The target is a lipase modulator from Roseateles, and the binder is a 65-residue minibinder.

Target sequence: MDEATRLDVEKLFSLNEPAARVRKQRMLEASLPPDAAREFAALMSRYDHYQEAQFQQLPPGEAAHSRADAMAQFDRLRALRVQYFGALLAERLYGAEEAQQLKLLAQFPIDPRP

Starting binder sequence: DAIIAYNIFKLREDLVQYAYEGRKKGEPYSTVLEKLKESAKKYFPDDLDLGDKVAEELFYKLVNN

Backbone model:
Amino acid sequence: MDEATRLDVEKLFSLNEPAARVRKQRMLEASLPPDAAREFAALMSRYDHYQEAQFQQLPPGEAAHSRADAMAQFDRLRALRVQYFGALLAERLYGAEEAQQLKLLAQFPIDPRP
Amino acid sequence: DAIIAYNIFKLREDLVQYAYEGRKKGEPYSTVLEKLKESAKKYFPDDLDLGDKVAEELFYKLVNN
């Protein structure tokens, strides 16, 4: 399971009403060995709960107004991902994206304005 | 700019959140894009045309991929 798997899960939820998503999930699972199908179903369930928690704890439309604010929001998002996926899986699903974003945040000093 | 880079990142997260909730409610895709553009106005208040363009790029990348 990796970033590509996370993007596929993301699209299943983002592009399908629940009935269609369940149907597509069942078709995908039927094409997998039993162990892989169980792991995929577990990922789908964790992602569903994670998205619900993110919506409540990091509501859309909340702009960052400073680098410190952005870092605080980013750290909260990473913590939420670890909570719902565990540290190892969260790193496999989101690690590359998070490393790139952290690099961009680290390029600028965290000094308050005069 | 770190704030601009973060707000682009956050706008993509907003897209996923709006799409996730919208699919559960049966909302049309046009409603998802409208909500995303409202977020973009908050993230790019000094350049609303850029905000709309970023929102459209993210949205169509999601639905076309």

Everything said here about structure and binding comes from a structural model; it is likely, but no experiment has checked it.

First trial: in helix 1 of the binder, what do two replacements do together, Y to K at position 18 and Y to H at position 20?

Result: predicted binding is weaker, so the starting design remains the current lead. Binder Y18 lies against target P60, and K18 only grazes it. Binder Y20 rests on target F13, D48 and Q51 and hydrogen-bonds to D48, both side chain and backbone; H20 keeps F13, Q51 and one hydrogen bond to D48. A likely reason is the loss of aromatic surface, though the trial cannot say which position matters more.

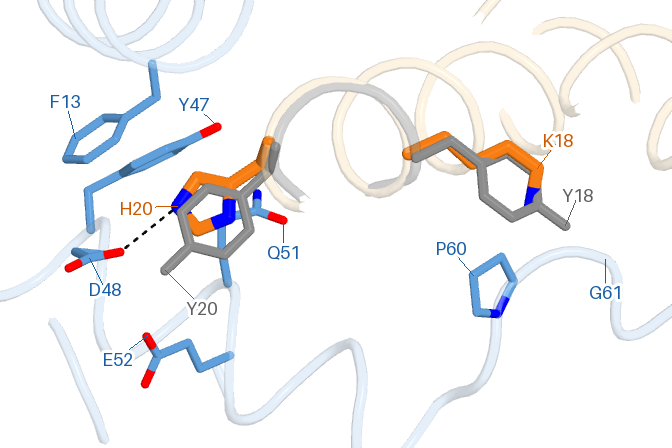
Y to K at position 18 and Y to H at position 20, near target residues F13, D48, Q51 and P60, with the old side chains in gray, the new ones in orange and the target's residues in blue. Only one of the repeated predictions is pictured each time, with dashes for its possible hydrogen bonds; the text follows the consensus of the predictions, so the two can differ.

Next trial: what if R becomes K at position 23, in helix 1, while S becomes F at position 39, in helix 2?

Result: the model predicts weaker binding, and the current lead stands. K23 still touches target S14, L15 and N16, and adds E17. F39 settles against target P60 and G61, which S39 only grazed. Both sites keep or gain contact, so the local contacts don't explain the drop. Elsewhere, binder Y18 loses its contact with P60, and L62 its contact with S14.

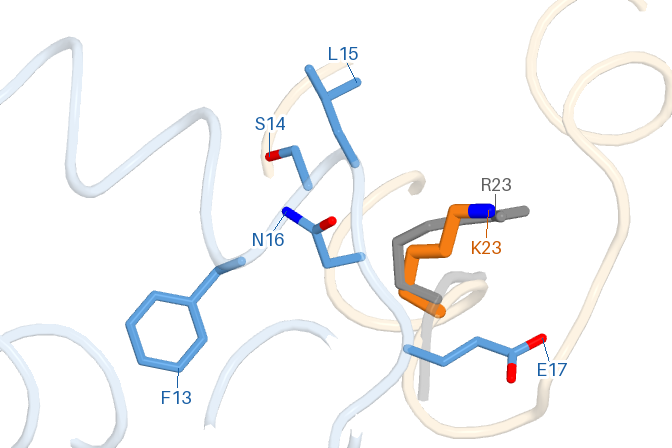
R to K at position 23, beside target residues S14, L15, N16 and E17.

A single replacement now: in the middle of helix 1, what does D to V at position 14 do?

Result: predicted binding is stronger, and V14 joins the current lead. D14 sits against target P60 and hydrogen-bonds to the backbone of G61. V14 gives up that hydrogen bond but stays against P60. Perhaps an uncharged, apolar side chain simply suits the proline better than a charged one.

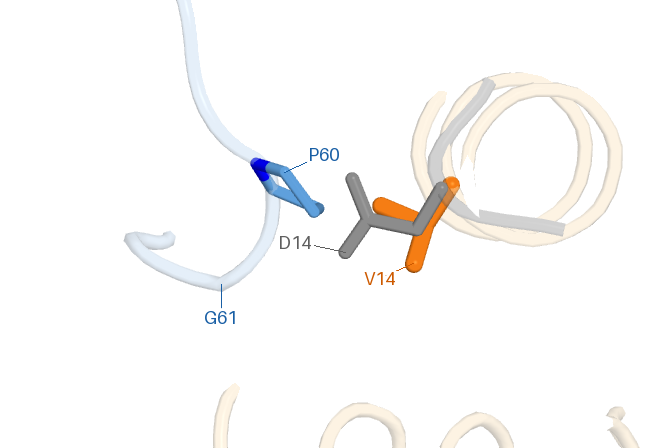
D to V at position 14, facing target residues P60 and G61.

The next trial stays in helix 1: what follows from A to E at position 5 together with E to K at position 21?

Result: stronger predicted binding again, and both replacements are carried forward. E5 keeps A5's contact with target L104. At position 21, the old glutamate rests on target F55; the new lysine does too, and also forms a salt bridge with target E52. Swapping a negative charge for a positive one near an acidic residue is a plausible source of the gain, but E5 arrives at the same time, so the credit stays shared.

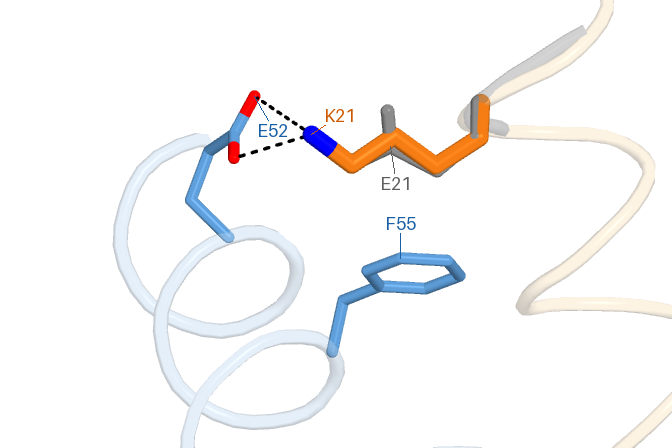
E to K at position 21, with target residues E52 and F55.

Can Y20 give way to a charged residue? The trial pairs Y to R at position 20 with I to V at position 3, near the start of helix 1.

Result: predicted binding is about the same, and the current lead is kept. V3 holds on to target F108 but loses P109. R20 still covers target F13, Q51 and E52, still hydrogen-bonds to the backbone of D48, and replaces side-chain hydrogen bonds to D48 and E52 with salt bridges. Positive charge suits those two acids, which may offset the lost aromatic ring.

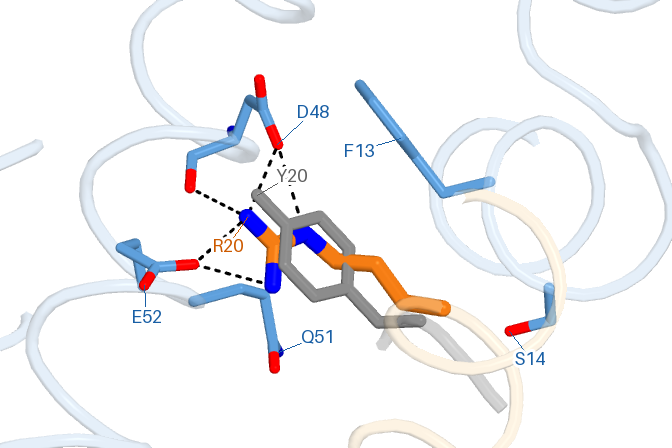
Y to R at position 20, among target residues F13, D48, Q51 and E52.

What happens when E becomes A at position 13 and V becomes I at position 16, one helical turn apart or nearly so?

Result: binding is predicted to be weaker, and neither replacement is kept. E13 hydrogen-bonds to target Q101, although it also sits near the like-charged E97; A13 has no lasting contact with the target. I16 rests against target E10 just as V16 does. The loss of a polar side chain at position 13 may contribute, but the pair is not separated.

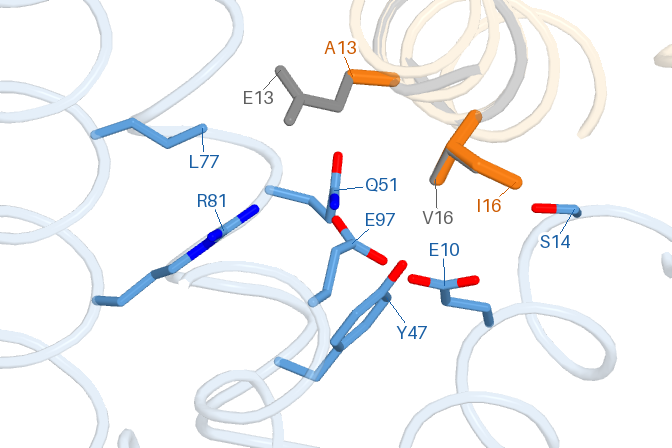
E to A at position 13 and V to I at position 16, near target residues E10, R81 and E97.

Does the lysine at position 21 matter now that it is in place? This trial makes it Y, and also changes R to K at position 12.

Result: weaker, according to the model, so the current lead stays. Y21 keeps its contact with target F55 but cannot form K21's salt bridge with E52. R12 pairs with target E10, despite lying close to the like-charged R6, whereas K12 pairs with E97 instead. The missing positive charge beside E52 fits the drop, but so might the change at position 12.

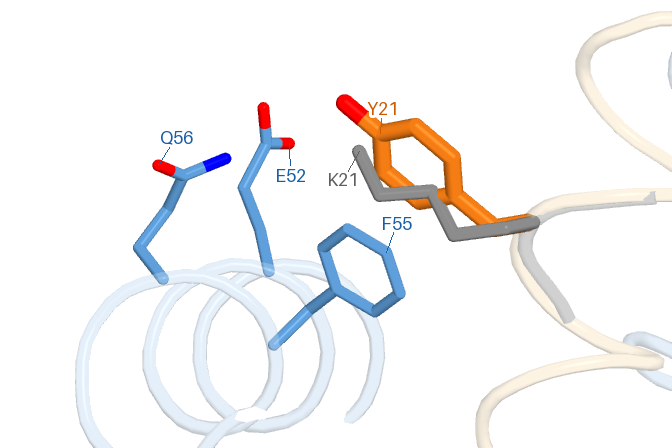
K to Y at position 21, with target residues E52 and F55.

Back to positions 13 and 16: what if E becomes Q at the first and V becomes L at the second?

Result: predicted binding holds level, and the current lead is unchanged. Q13 loses the hydrogen bond to target Q101 and makes only slight contact with its surroundings, while L16 rests on target E10 as V16 does. Glutamine has no charge to set against E97, which may compensate for the lost bond.

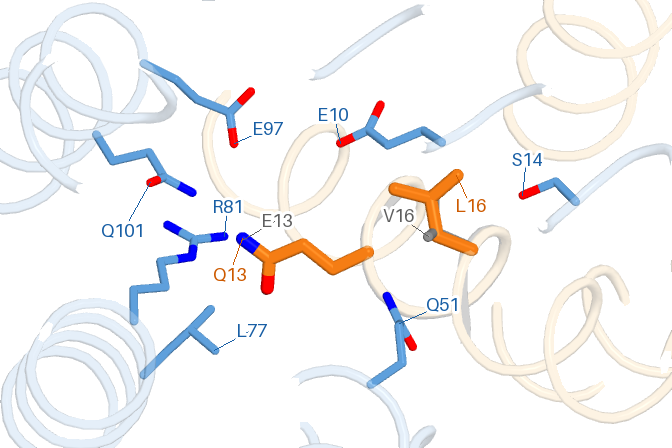
E to Q at position 13 and V to L at position 16, near target residues E10, E97 and Q101.

And if E to Q at position 13 is tried alone?

Result: again, little or no predicted change, and the current lead remains. As before, Q13 drops the hydrogen bond to target Q101 and leaves the like charge of E97 behind, touching its neighbors only lightly. The same trade-off would account for this result, now without a second replacement to blur it.

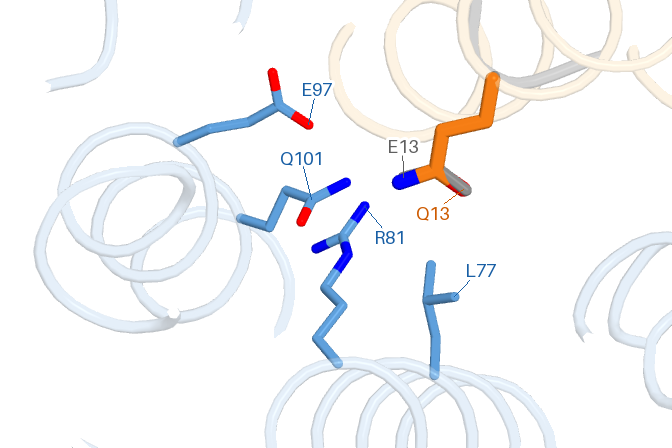
E to Q at position 13, near target residues R81, E97 and Q101.

What does a large aromatic do near the start of helix 1? The trial changes A to Y at position 2 and R to K at position 12.

Result: predicted binding is weaker, and the current lead stands. A2 touches target L104 and Q107; Y2 touches Q107 and F108 and leaves L104. K12 makes no lasting contact with the target, so R12's salt bridge with E10 is gone. That lost charge pairing may be part of the reason, but the trial does not isolate it.

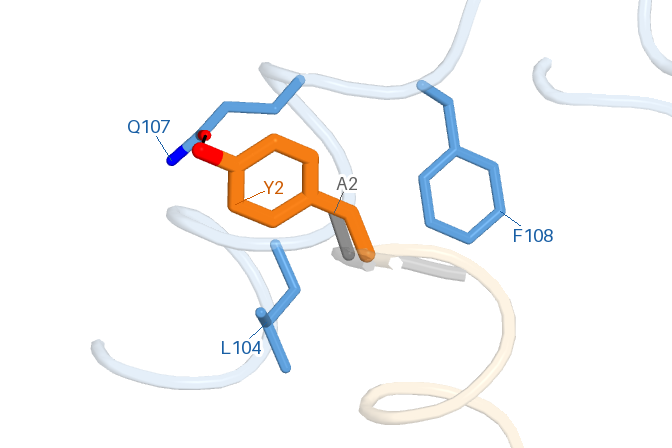
A to Y at position 2, with target residues L104, Q107 and F108.

Is the aromatic ring at position 9 needed? Here F becomes I, alone, in helix 1.

Result: predicted binding barely moves, and F9 stays in the current lead. F9 lies against target E97, Q100, Q101 and L104, while I9 keeps E97 and Q101. Isoleucine is still apolar and fairly large, which may be enough here.

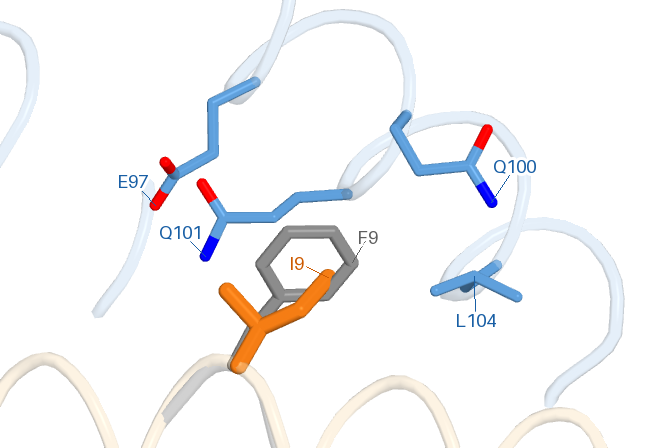
F to I at position 9, beside target residues E97, Q100, Q101 and L104.

Then how far can position 9 shrink? F becomes A there, while R becomes Q at position 23.

Result: about even with the current lead, which is retained. A9 keeps only target Q101. Q23 lets go of target S14 and N16 but hydrogen-bonds to the backbone of L12 and L15 and to the side chain of target R21. Those new polar contacts may make up for the smaller side chain at position 9.

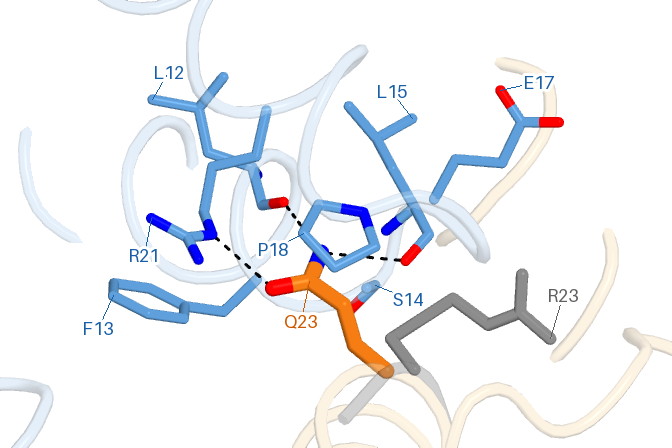
R to Q at position 23, near target residues L12, L15, P18 and R21.

What of A to I at position 2, combined with Y to N at position 29 in helix 2?

Result: no clear change in predicted binding, and the current lead is kept. I2 retains target L104 and Q107 and adds F108. N29 loses Y29's hydrogen bond to the backbone of L15 and has no lasting contact of its own. Extra apolar surface at one site may balance the loss at the other.

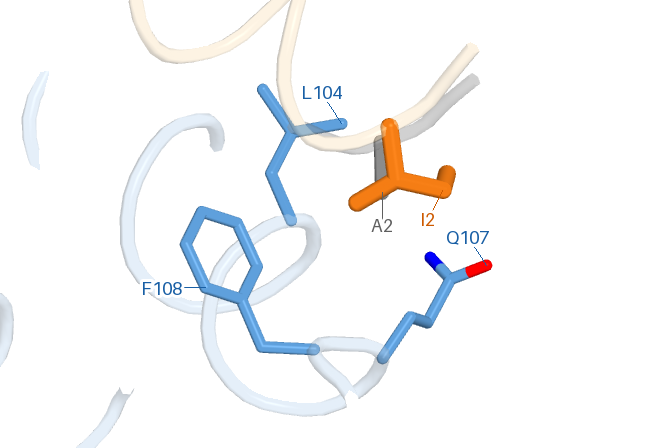
A to I at position 2, with target residues L104, Q107 and F108.

Now A to M at position 19, in helix 1, with K to N at position 42, in helix 2: which way does binding go?

Result: predicted binding is stronger, and both replacements enter the current lead. M19 touches target S14, as A19 does, but is a larger side chain. N42 hydrogen-bonds to the backbone of G61, where K42 only grazed the loop. Either the added bulk or the new hydrogen bond could help; the trial does not divide the credit.

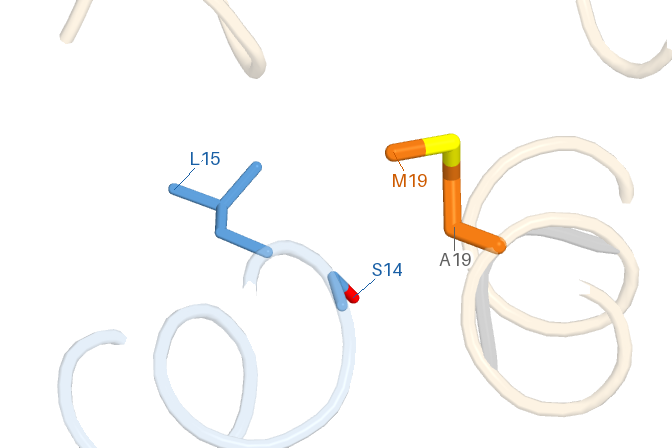
A to M at position 19, near target residues S14 and L15.

Should position 14 go back? V returns to D, on its own.

Result: predicted binding is about equal, and V14 is retained. D14 rests on target P60 and recovers the hydrogen bond to the backbone of G61. Regained polarity may balance lost apolar character here. The earlier advantage of valine thus seems to depend on the rest of the design.

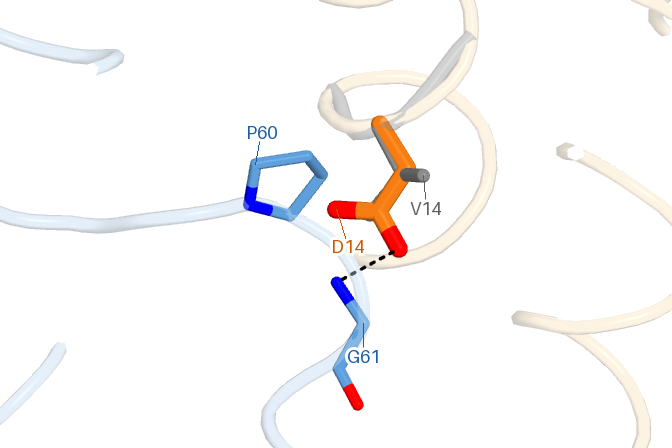
V to D at position 14, facing target residues P60 and G61.

What if a charge is removed, K to V at position 24 in helix 1, along with L to V at position 62 in helix 3?

Result: predicted binding is much the same, and the current lead does not change. K24 forms salt bridges with target D48 and E52; V24 only grazes P18. V62, like L62, makes slight contact. Binder K21 still pairs with E52, which may be why the loss is tolerated.

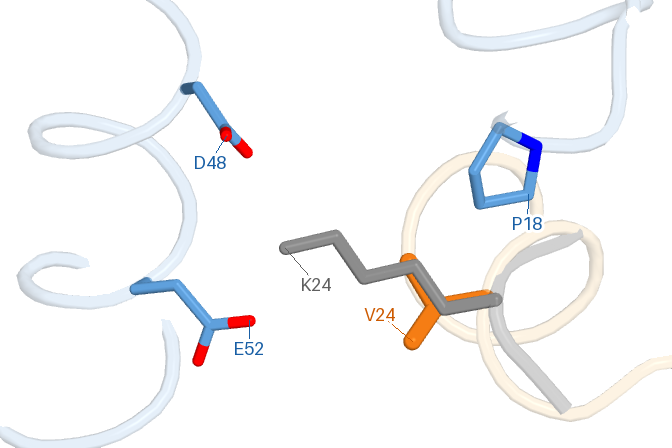
K to V at position 24, with target residues P18, D48 and E52.

Last trial: Q becomes S at position 17 and M returns to A at position 19. What then?

Result: binding is predicted to be weaker, and the current lead holds. Q17 touches target Q54 and P60 and hydrogen-bonds to the backbone of L58; S17 keeps only P60. A19 still meets S14, with less surface than M19. Shorter side chains at both positions probably reach less of the target, but the two effects are not separated.

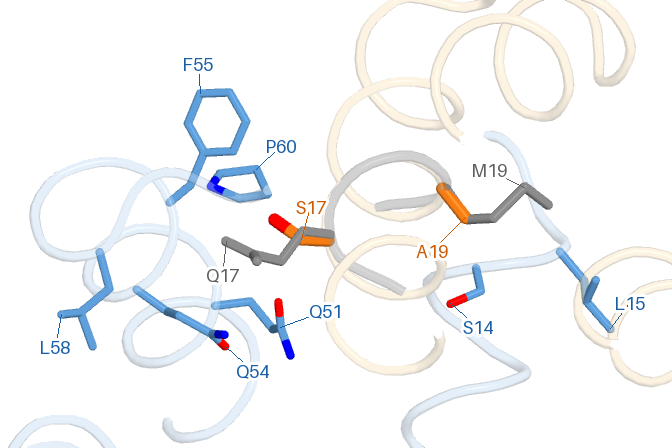
Q to S at position 17 and M to A at position 19, near target residues S14, Q54, L58 and P60.

The best design overall is therefore the current lead with V14, E5, K21, M19 and N42. Its predicted binding is far stronger than that of the starting design.

Final binder sequence: DAIIEYNIFKLREVLVQYMYKGRKKGEPYSTVLEKLKESAKNYFPDDLDLGDKVAEELFYKLVNN

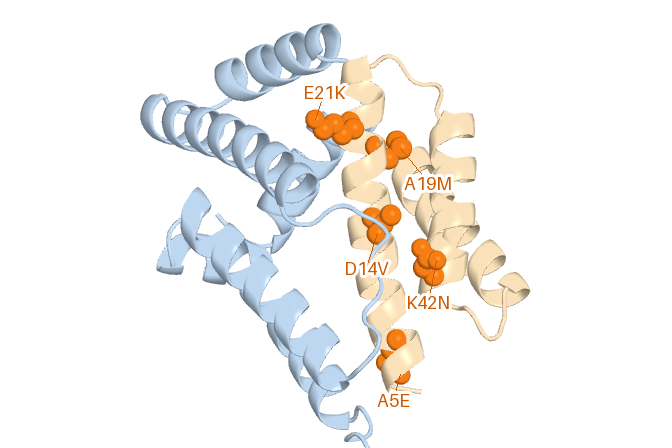
The whole final complex, with the target in pale blue, the binder in pale orange and the side chains that differ from the start as orange spheres.

What does this target want from a binder? The predictions favor a first helix that carries most of the interface. Opposite target D48 and E52, they favor a positive charge at position 21 rather than a glutamate, and at position 20 a tyrosine or arginine that reaches both acids. Near P60, valine at position 14 is a sound choice, though aspartate later does about as well. Methionine at 19 and asparagine at 42 are favored as a pair, and glutamine at 17 looks better than serine, with the doubt that position 19 changed too. Arginine at 12 is the safer choice, since lysine appears only in weaker designs, always with another change. Position 2 accepts a small or medium apolar residue; tyrosine there is doubtful. Position 13 tolerates glutamine, but alanine is a risk. Position 9 accepts isoleucine, and positions 23, 24 and 29 have some freedom. Above all, the predictions advise against putting negative charge beside E52 or trimming side chains that reach several target residues at once.